# A helical minibinder against the kinase ppk5

The starting design is a 66-residue minibinder that lays two helices against the serine/threonine-protein kinase ppk5 from sordariomyceta. All structures and binding effects here are computed, not measured, and may be mistaken.

Target sequence: MEWDSQIDIWSIGLMVWDLVEGGRLFRAVKGGHLNDEQHLAEMVSLLGPPPKAFLQRSSKCRQYWDSEGEPAKNQSNWIAATQIPVQSLESREKRLNGEDKALMLQFVRKILRWLPEDRSSAQDLFEDKFFTQNM

Starting design: DLRDEALRRVLEERARLRKRLKEAEENGDGGDDDSDEYIRELEEIILLLERIIEKYQEFQAERAAQ

Predicted complex (target, then binder):
């Protein structure tokens, strides 16, 4: 039950992005079809490399990252064929400026985290400065 | 514009969560702590979605004024 709630939080972050930008943050398409490798590459470019704890939770990660798990590399040790796109949340956000942009990105970064337990709760997000800033 | 579709998806998700909440309240009247926590989480997410919709409407109003 609790991990279902954390998944809903992730979807909320994507909904905010879609509403503000009018387009999806993750394309996750290769050859016209949904593709997990492309999706993970996009996540690395937008979120940064996954934490060690994420890599250790599923053997499926060995398809995309090497098994050394070296914390000093910080490059995620990506071994899949898909190139990590050159992009950032800052470069993808094109609709807002100044403080509005900064607050929106700070809000989205509280949600779009590799580990569900790192994501902010709905209660904390409800009081975020993104919503309470002077309008 | 894809924002109209995005808004529709947010409204649909809110409706789905409201339905889940109603079902959980009816079926969870057994009063266990896991059911109460799930209900509380649904309520919090629904409130968050409502705040997101309100913020979006503020941005739309600002853009219309420009």
């Amino acid at each position: 039950m609790e991990w279902d709630s954390q998944i809903d939080i992730w979807s909320i972050g994507l909904m905010v992005w879609d509403l503000v930008e009018g387009g999806r943050l993750f394309r996750a398409v290769k050859g016209g079809h949904l593709n997990d490798e492309q999706h993970l590459a996009e996540m690395v470019s937008l979120l940064g490399p996954p934490p060690k704890a994420f890599l250790q939770r599923s053997s499926k990660c060995r398809q995309y990252w090497d098994s050394e798990g070296e914390p000093a590399k910080n490059q995620s040790n990506w071994i899949a064929a898909t190139q990590i796109p050159v992009q950032s949340l800052e470069s993808r956000e094109k609709r807002l400026n100044g403080e509005d942009k900064a607050l929106m990105l700070q809000f989205v970064r509280k949600i779009l985290r590799w580990l569900p337990e790192d994501r902010s709760s709905a209660q904390d997000l409800f009081e975020d400065k993104f919503f309470t800033q002077n309008m | 514009d894809l924002r109209d579709e995005a808004l529709r998806r947010v409204l649909e998700e809110r409706a789905r969560l409201r339905k889940r909440l109603k079902e959980a309240e009816e079926n969870g009247d057994g009063g266990d702590d896991d059911s109460d926590e799930y209900i509380r989480e649904l309520e919090e997410i629904i409130l968050l979605l409502e705040r997101i919709i309100e913020k979006y409407q503020e941005f739309q109003a600002e853009r219309a004024a420009q």

On binder helix 1, Ala6, Leu7 and Val10 cover the target's surface around Met15 and Leu19, while Arg9 forms a salt bridge with target Asp18. On helix 2, Leu48, Arg51, Ile52 and Lys55 meet a hydrophobic target patch that includes Ile12, Phe126 and Phe131.

Each mutant is built on, and compared with, the baseline: the best design so far. Substituted residues are always the binder's, and the partners they touch are the target's.

## The hydrophobic patches and their rim

Q: Glu44 grazes target Ala122 and Gln123. What does E44R do?

A: Predicted binding is about the same. Arg44 is just as loosely engaged, suggesting that charge matters little here.

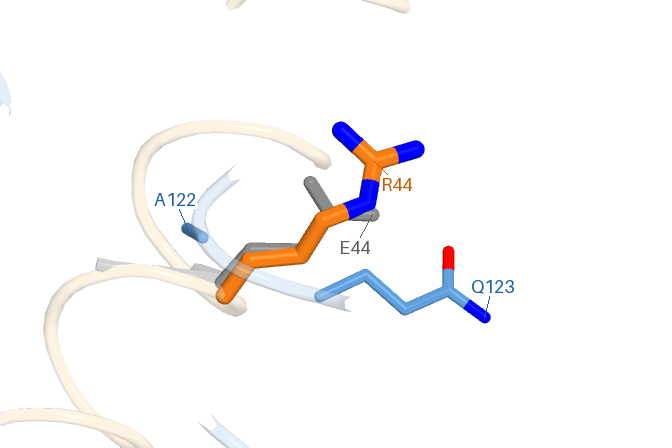
E44R beside target Ala122 and Gln123, with the old side chain gray, the new one orange and target residues blue. Dashes in these pictures mark polar contacts in a single prediction; a bond that most other predictions lack is treated as absent in the text.

Q: Val10 rests on target Met15 and Leu19, Leu47 on Phe126; Glu41 brushes Ser5, and Glu37 has no lasting partner. How does V10F/E37N/E41L/L47R fare?

A: It is predicted to bind far worse. Phe10 adds target Val16, Leu41 reaches Trp3, and Arg47 hydrogen-bonds to Gln123. These gains do not explain the loss.

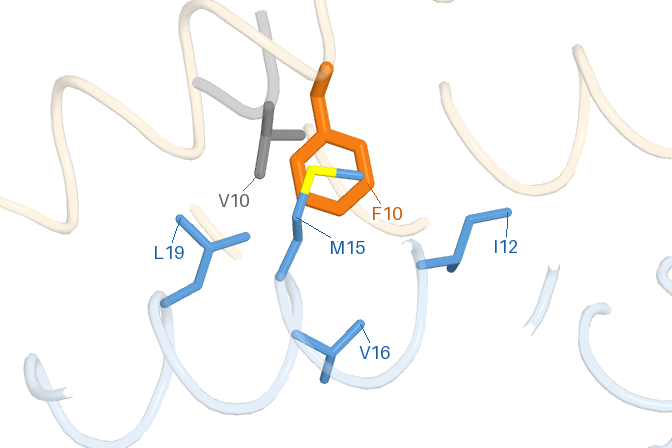
V10F among target Ile12, Met15, Val16 and Leu19.

Q: Glu37 makes no stable target contact. What follows from E37D?

A: The prediction hardly moves. Asp37 keeps the charge and also stays free, which probably explains why.

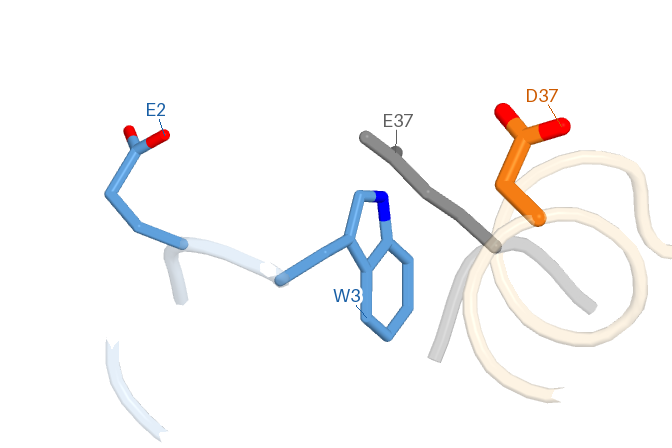
E37D with target Glu2 and Trp3.

Q: Arg3 touches target Leu19 and Gly22 near Arg95; Leu48 contacts Ile12, Ala122, Leu125 and Phe131. Ile45 skims the surface and Arg63 is free. What about R3Y/I45V/L48I/R63L?

A: Much weaker binding is predicted, although Tyr3 hydrogen-bonds to target Arg95 and Ile48 adds Phe126. Binder Lys55 loses target Phe131, so helix 2 may sit less well, but no single substitution can be blamed.

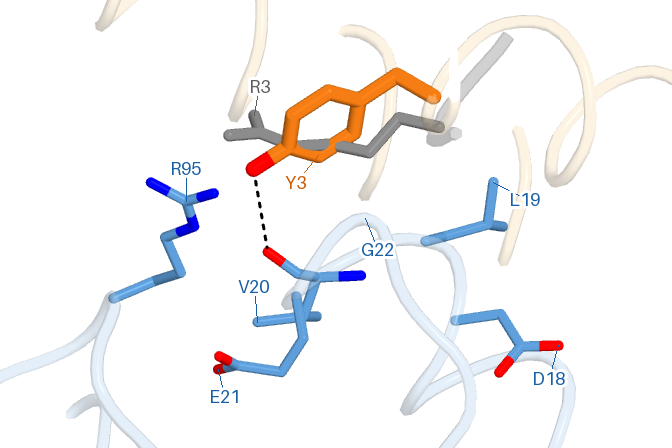
R3Y with target Leu19, Val20, Glu21, Gly22 and Arg95.

Q: Tyr38 has no persistent partner on the target. Does Y38V matter?

A: Predicted binding stays level. Val38 is equally unengaged, so the ring seems dispensable in this baseline.

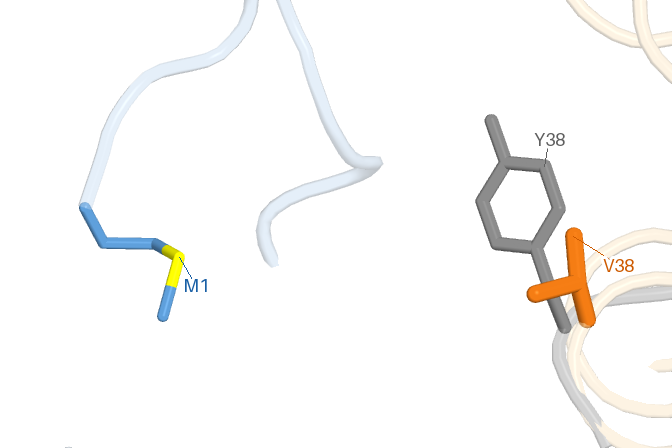
Y38V with target Met1.

## Around the target's phenylalanines

Q: Arg51 lies against target Phe126 and Phe131 and hydrogen-bonds to the Phe126 backbone. Leu48 shares that patch, Leu7 touches Leu19, and Glu37 is free. What comes of L7A/E37A/L48V/R51T?

A: The mutant is predicted to bind far more weakly and cannot be placed reliably on the target. Shortening side chains on both helices plausibly removes too much packing.

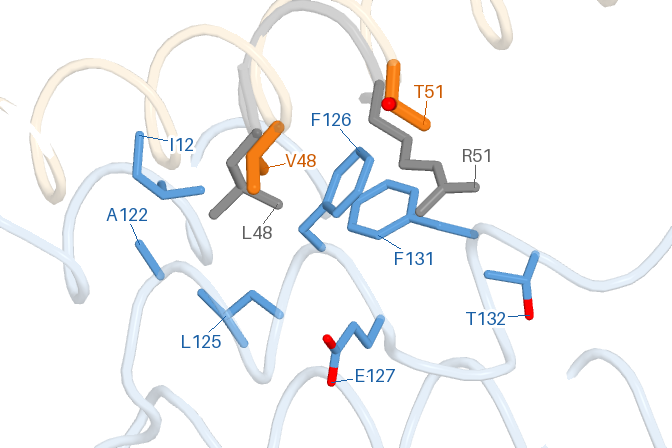
L48V and R51T with target Ile12, Leu125, Phe126 and Phe131.

Q: Val10 covers target Met15 and Leu19, and Arg51 holds Phe126 and Phe131, while Glu44 and Phe59 make only glancing contact. How does V10G/E44D/R51Q/F59I compare?

A: It is predicted to bind much worse. Gln51 keeps the backbone hydrogen bond, but Gly10 scarcely reaches target Met15 and Ile59 has no partner. Glycine may cost both packing and helix stability, though its effect is not isolated.

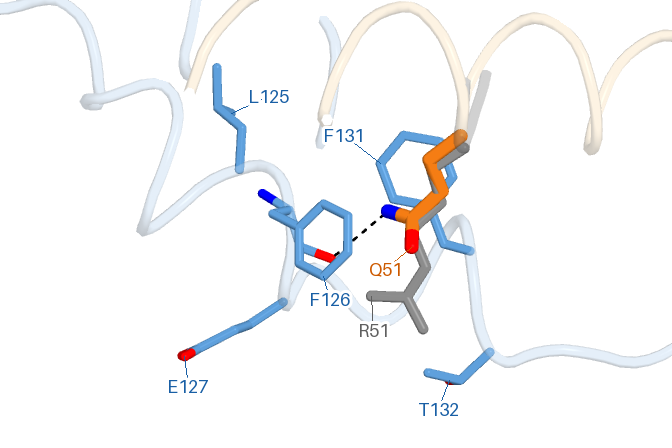
R51Q with target Phe126, Phe131 and Thr132.

Q: Arg9 pairs with target Asp18, and Leu48, Arg51 and Ile52 all meet target Phe131. What happens with R9N/L48W/R51L/I52F?

A: Far weaker binding is predicted, with no dependable bound arrangement. Losing the salt bridge and crowding the patch with large rings could both contribute.

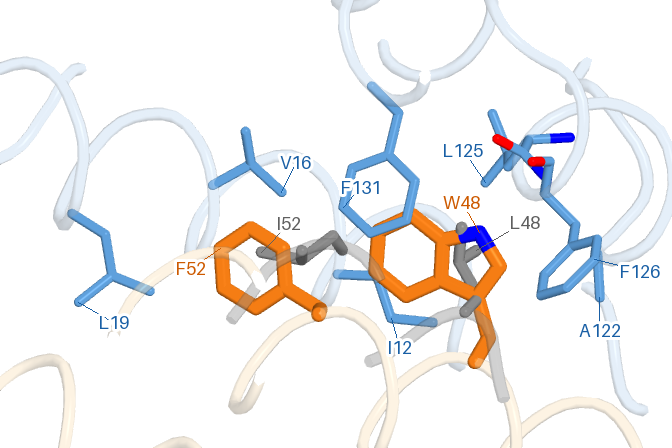
L48W and I52F with target Ile12, Val16, Leu125 and Phe131.

Q: Arg51 contacts target Phe126 and Phe131. What does R51W do alone?

A: This mutant is predicted to bind far worse, and its position on the target is uncertain. A rigid indole probably cannot mimic arginine, whose flexible stem can lie along rings while its tip reaches the backbone.

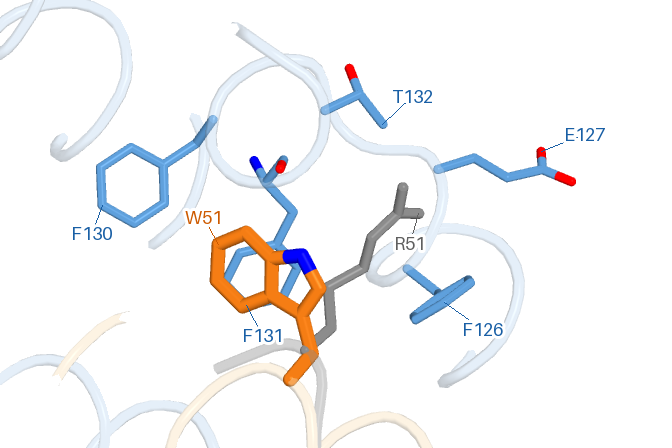
R51W with target Phe126, Phe130 and Phe131.

Q: Ala6 sits against target Asp18 and Leu19, Val10 against Met15 and Leu19. Lys55 touches Phe131 and hydrogen-bonds to the Phe130 backbone; Arg20 is free. What about A6W/V10I/R20K/K55M?

A: Predicted binding is much weaker, and no trustworthy complex emerges. Tryptophan may not fit alanine's space, and methionine cannot supply lysine's hydrogen bond.

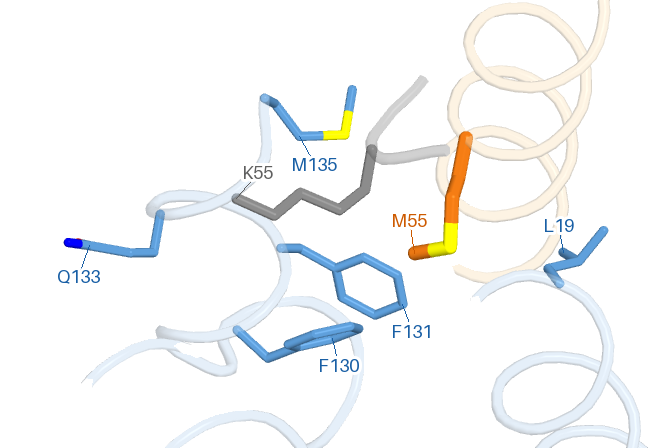
K55M with target Leu19, Phe130, Phe131 and Gln133.

## The edges of the interface

Q: Ile45 lightly brushes target Ser5, Ile12 and Ala122. What is the effect of I45Y?

A: It is predicted to bind about equally well. Tyr45 settles against target Ile7, Ile9 and Ile12, so added contact need not bring a gain.

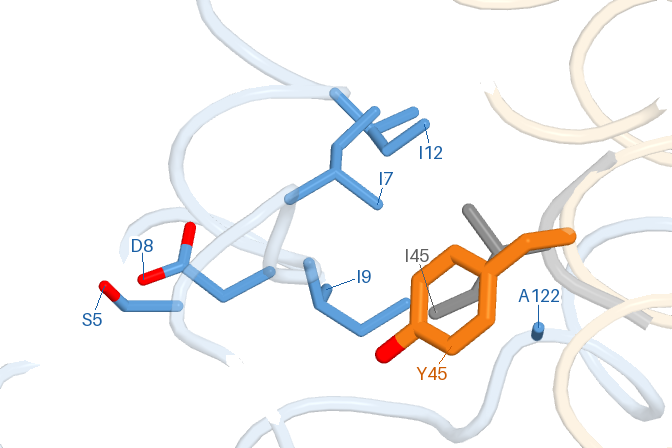
I45Y with target Ile7, Ile9 and Ile12.

Q: Arg3 rests on target Leu19 and Gly22, near the like-charged Arg95. How does R3K fare?

A: Expected binding is essentially unchanged. Lys3 has no lasting contact, and binder Arg63 now approaches target Arg95. The original packing at position 3 appears to contribute little overall.

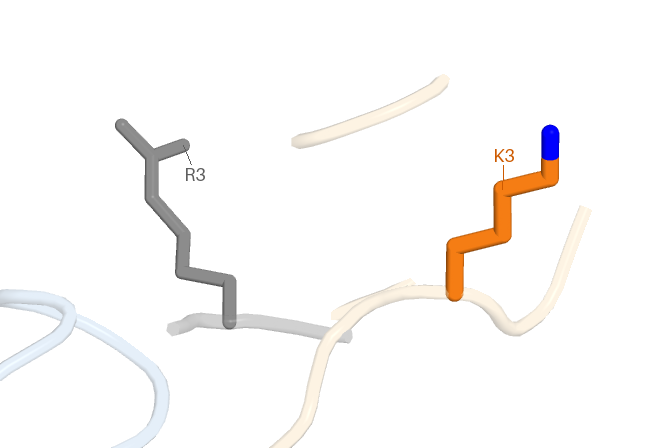
R3K, with the old binder laid onto the new pose and no target residue near enough to draw.

Q: Leu2 touches target Gly22, Tyr38 is free, Ile45 skims the rim, and Leu48 spans target Ile12 to Phe131. What does L2Y/Y38F/I45T/L48M do?

A: The mutant is predicted to bind worse. Tyr2 hydrogen-bonds to target Asp18, Phe38 meets Trp3 and Thr45 meets Ile7. Met48 trades target Phe131 for Phe126, one possible cause.

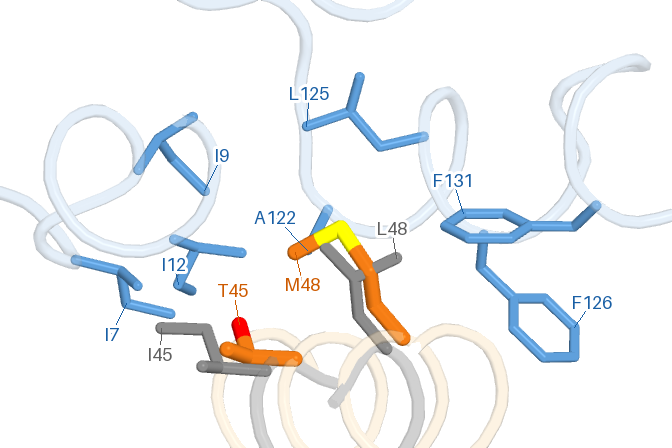
L48M and I45T with target Ile7, Ile12, Phe126 and Phe131.

Q: Phe59 just reaches target Val20, Leu96 and Phe130. What follows from F59M?

A: It is predicted to bind better and becomes the baseline, so F59M carries forward. Met59 only grazes target Val20 and Leu96, while binder Leu2 gains a backbone-to-backbone hydrogen bond with target Gly22. A flexible side chain may let the helices settle, though the local contacts offer little explanation.

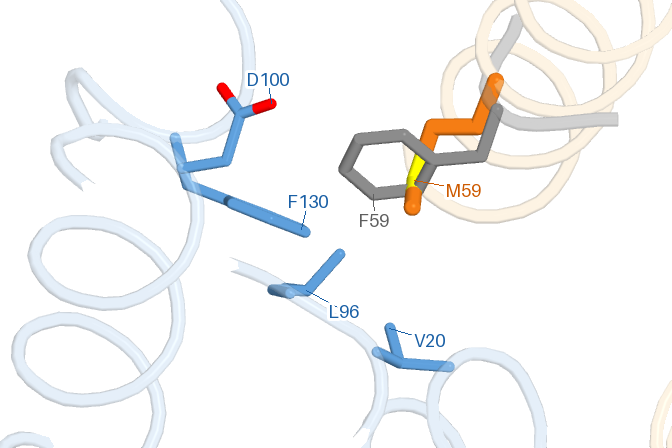
F59M with target Val20, Leu96 and Phe130.

Q: Leu2 and Arg3 meet target Gly22, while Leu48 and Arg51 share target Phe131. How does L2S/R3Y/L48M/R51Q compare?

A: Far worse binding is predicted. Tyr3 hydrogen-bonds to target Arg95, Met48 reaches Phe107, and Gln51 keeps its backbone bond, while binder Leu7 loses target Leu19. The contacts give no clear cause.

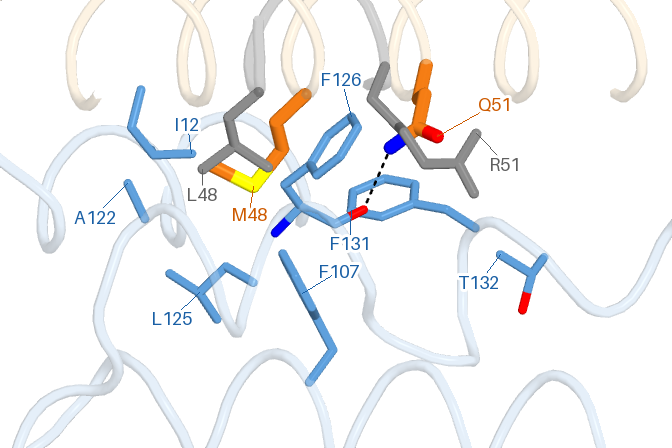
L48M and R51Q with target Phe107, Phe126 and Phe131.

Q: The backbone of Leu2 hydrogen-bonds to target Gly22. What does L2Y do alone?

A: Predicted binding remains comparable. Tyr2 hydrogen-bonds to target Asp18 and lies along Gly22, Gly23 and Arg24, perhaps merely replacing the backbone bond it gives up.

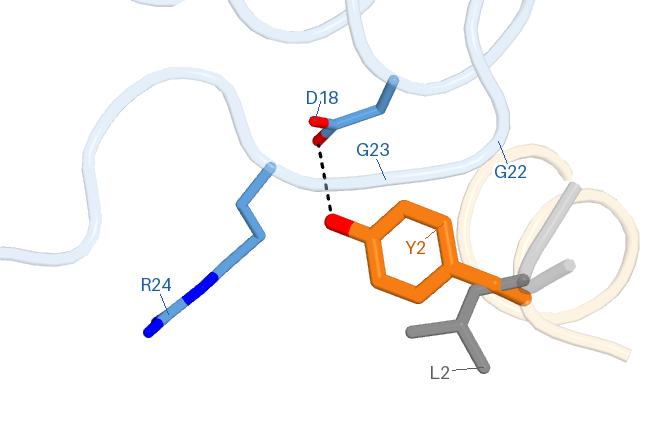
L2Y with target Asp18, Gly22, Gly23 and Arg24.

## The target's Ala122 rim and N-terminal segment

Q: Glu44 makes faint contact with target Ala122 and Gln123. What comes of E44N?

A: Little changes in predicted binding. Asn44 fits against both residues and Phe126, but binder Leu7 and Val10 leave target Leu19, possibly offsetting that packing.

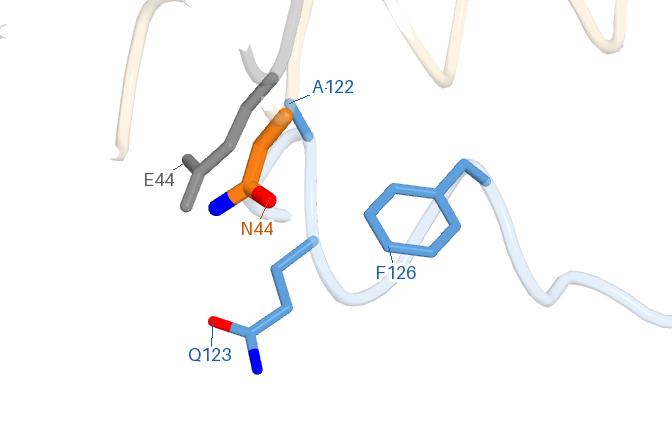
E44N with target Ala122, Gln123 and Phe126.

Q: Glu13 leans on target Met15 and Tyr56 on Leu19; Arg20 and Asp34 are free. What about E13R/R20M/D34A/Y56F?

A: It is predicted to bind much like the baseline. Arg13 adds a hydrogen bond to target Ser11. Phe56 keeps Leu19, suggesting that the tyrosine hydroxyl is unnecessary.

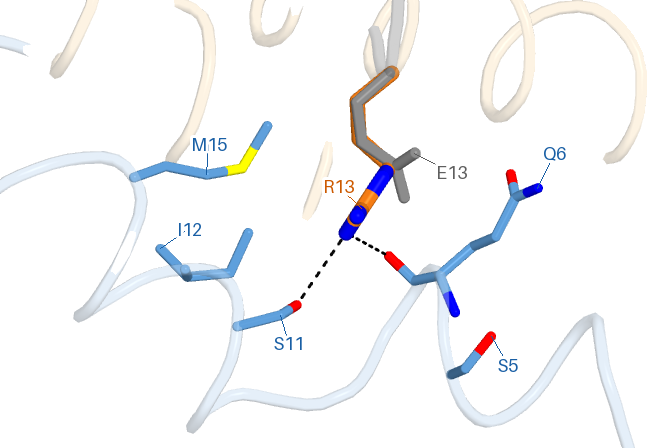
E13R with target Ser11, Ile12 and Met15.

Q: Glu13 touches target Met15, Leu17 is free, and Glu44 grazes Ala122 and Gln123. In this baseline, Ile45 rests on Ile7, Ile12 and Ala122. How does E13R/L17Y/E44H/I45H fare?

A: It is predicted to bind more tightly and becomes the baseline. Arg13 hydrogen-bonds to target Ser11, and Tyr17 to Asp8 while touching Trp3. His44 covers Ala122, Gln123 and Phe126; His45 meets Trp3, Ile9 and Ala122. Extending both helices' contact to target Trp3 may explain the gain, but the credit belongs to the group.

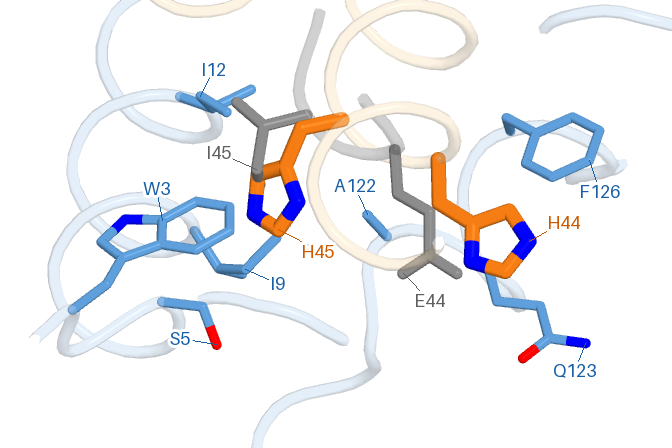
I45H and E44H with target Trp3, Ile9, Ala122, Gln123 and Phe126.

## The whole interface

The best design overall carries E13R/L17Y/E44H/I45H/F59M and is predicted to bind far better than the start.

Final design: DLRDEALRRVLERRARYRKRLKEAEENGDGGDDDSDEYIRELEHHILLLERIIEKYQEMQAERAAQ

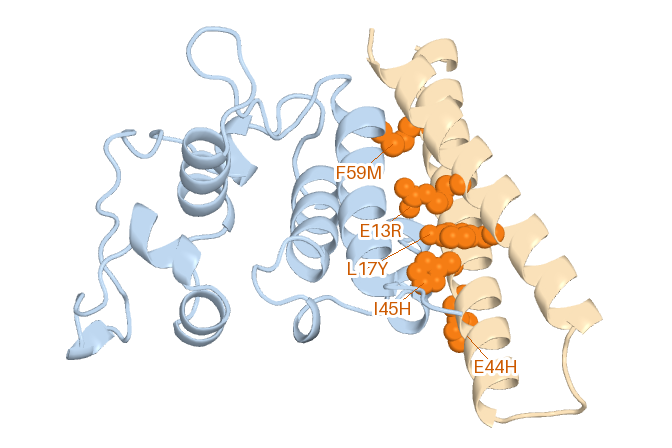
The final complex, with the target pale blue, the binder pale orange and side chains that differ from the start as orange spheres.

The predictions favor keeping the center of binder helix 2: aliphatic Leu48 and Ile52 on the hydrophobic patch, with long, flexible Arg51 and Lys55 lying along the target's phenylalanines and hydrogen-bonding to their backbone. On helix 1, they favor compact Ala6 and Val10, and Arg9 opposite target Asp18. Of these positions, only 51 is tested alone.

At the edges, the predictions favor flexible Met59 near target Val20, and the combination of Arg13 with polar rings at binder positions 17, 44 and 45, reaching target Ser11, Asp8, Trp3 and the Ala122 rim. They argue against tryptophan at 51 and against combinations that replace Val10, Leu48 or Arg51, even when these add contacts.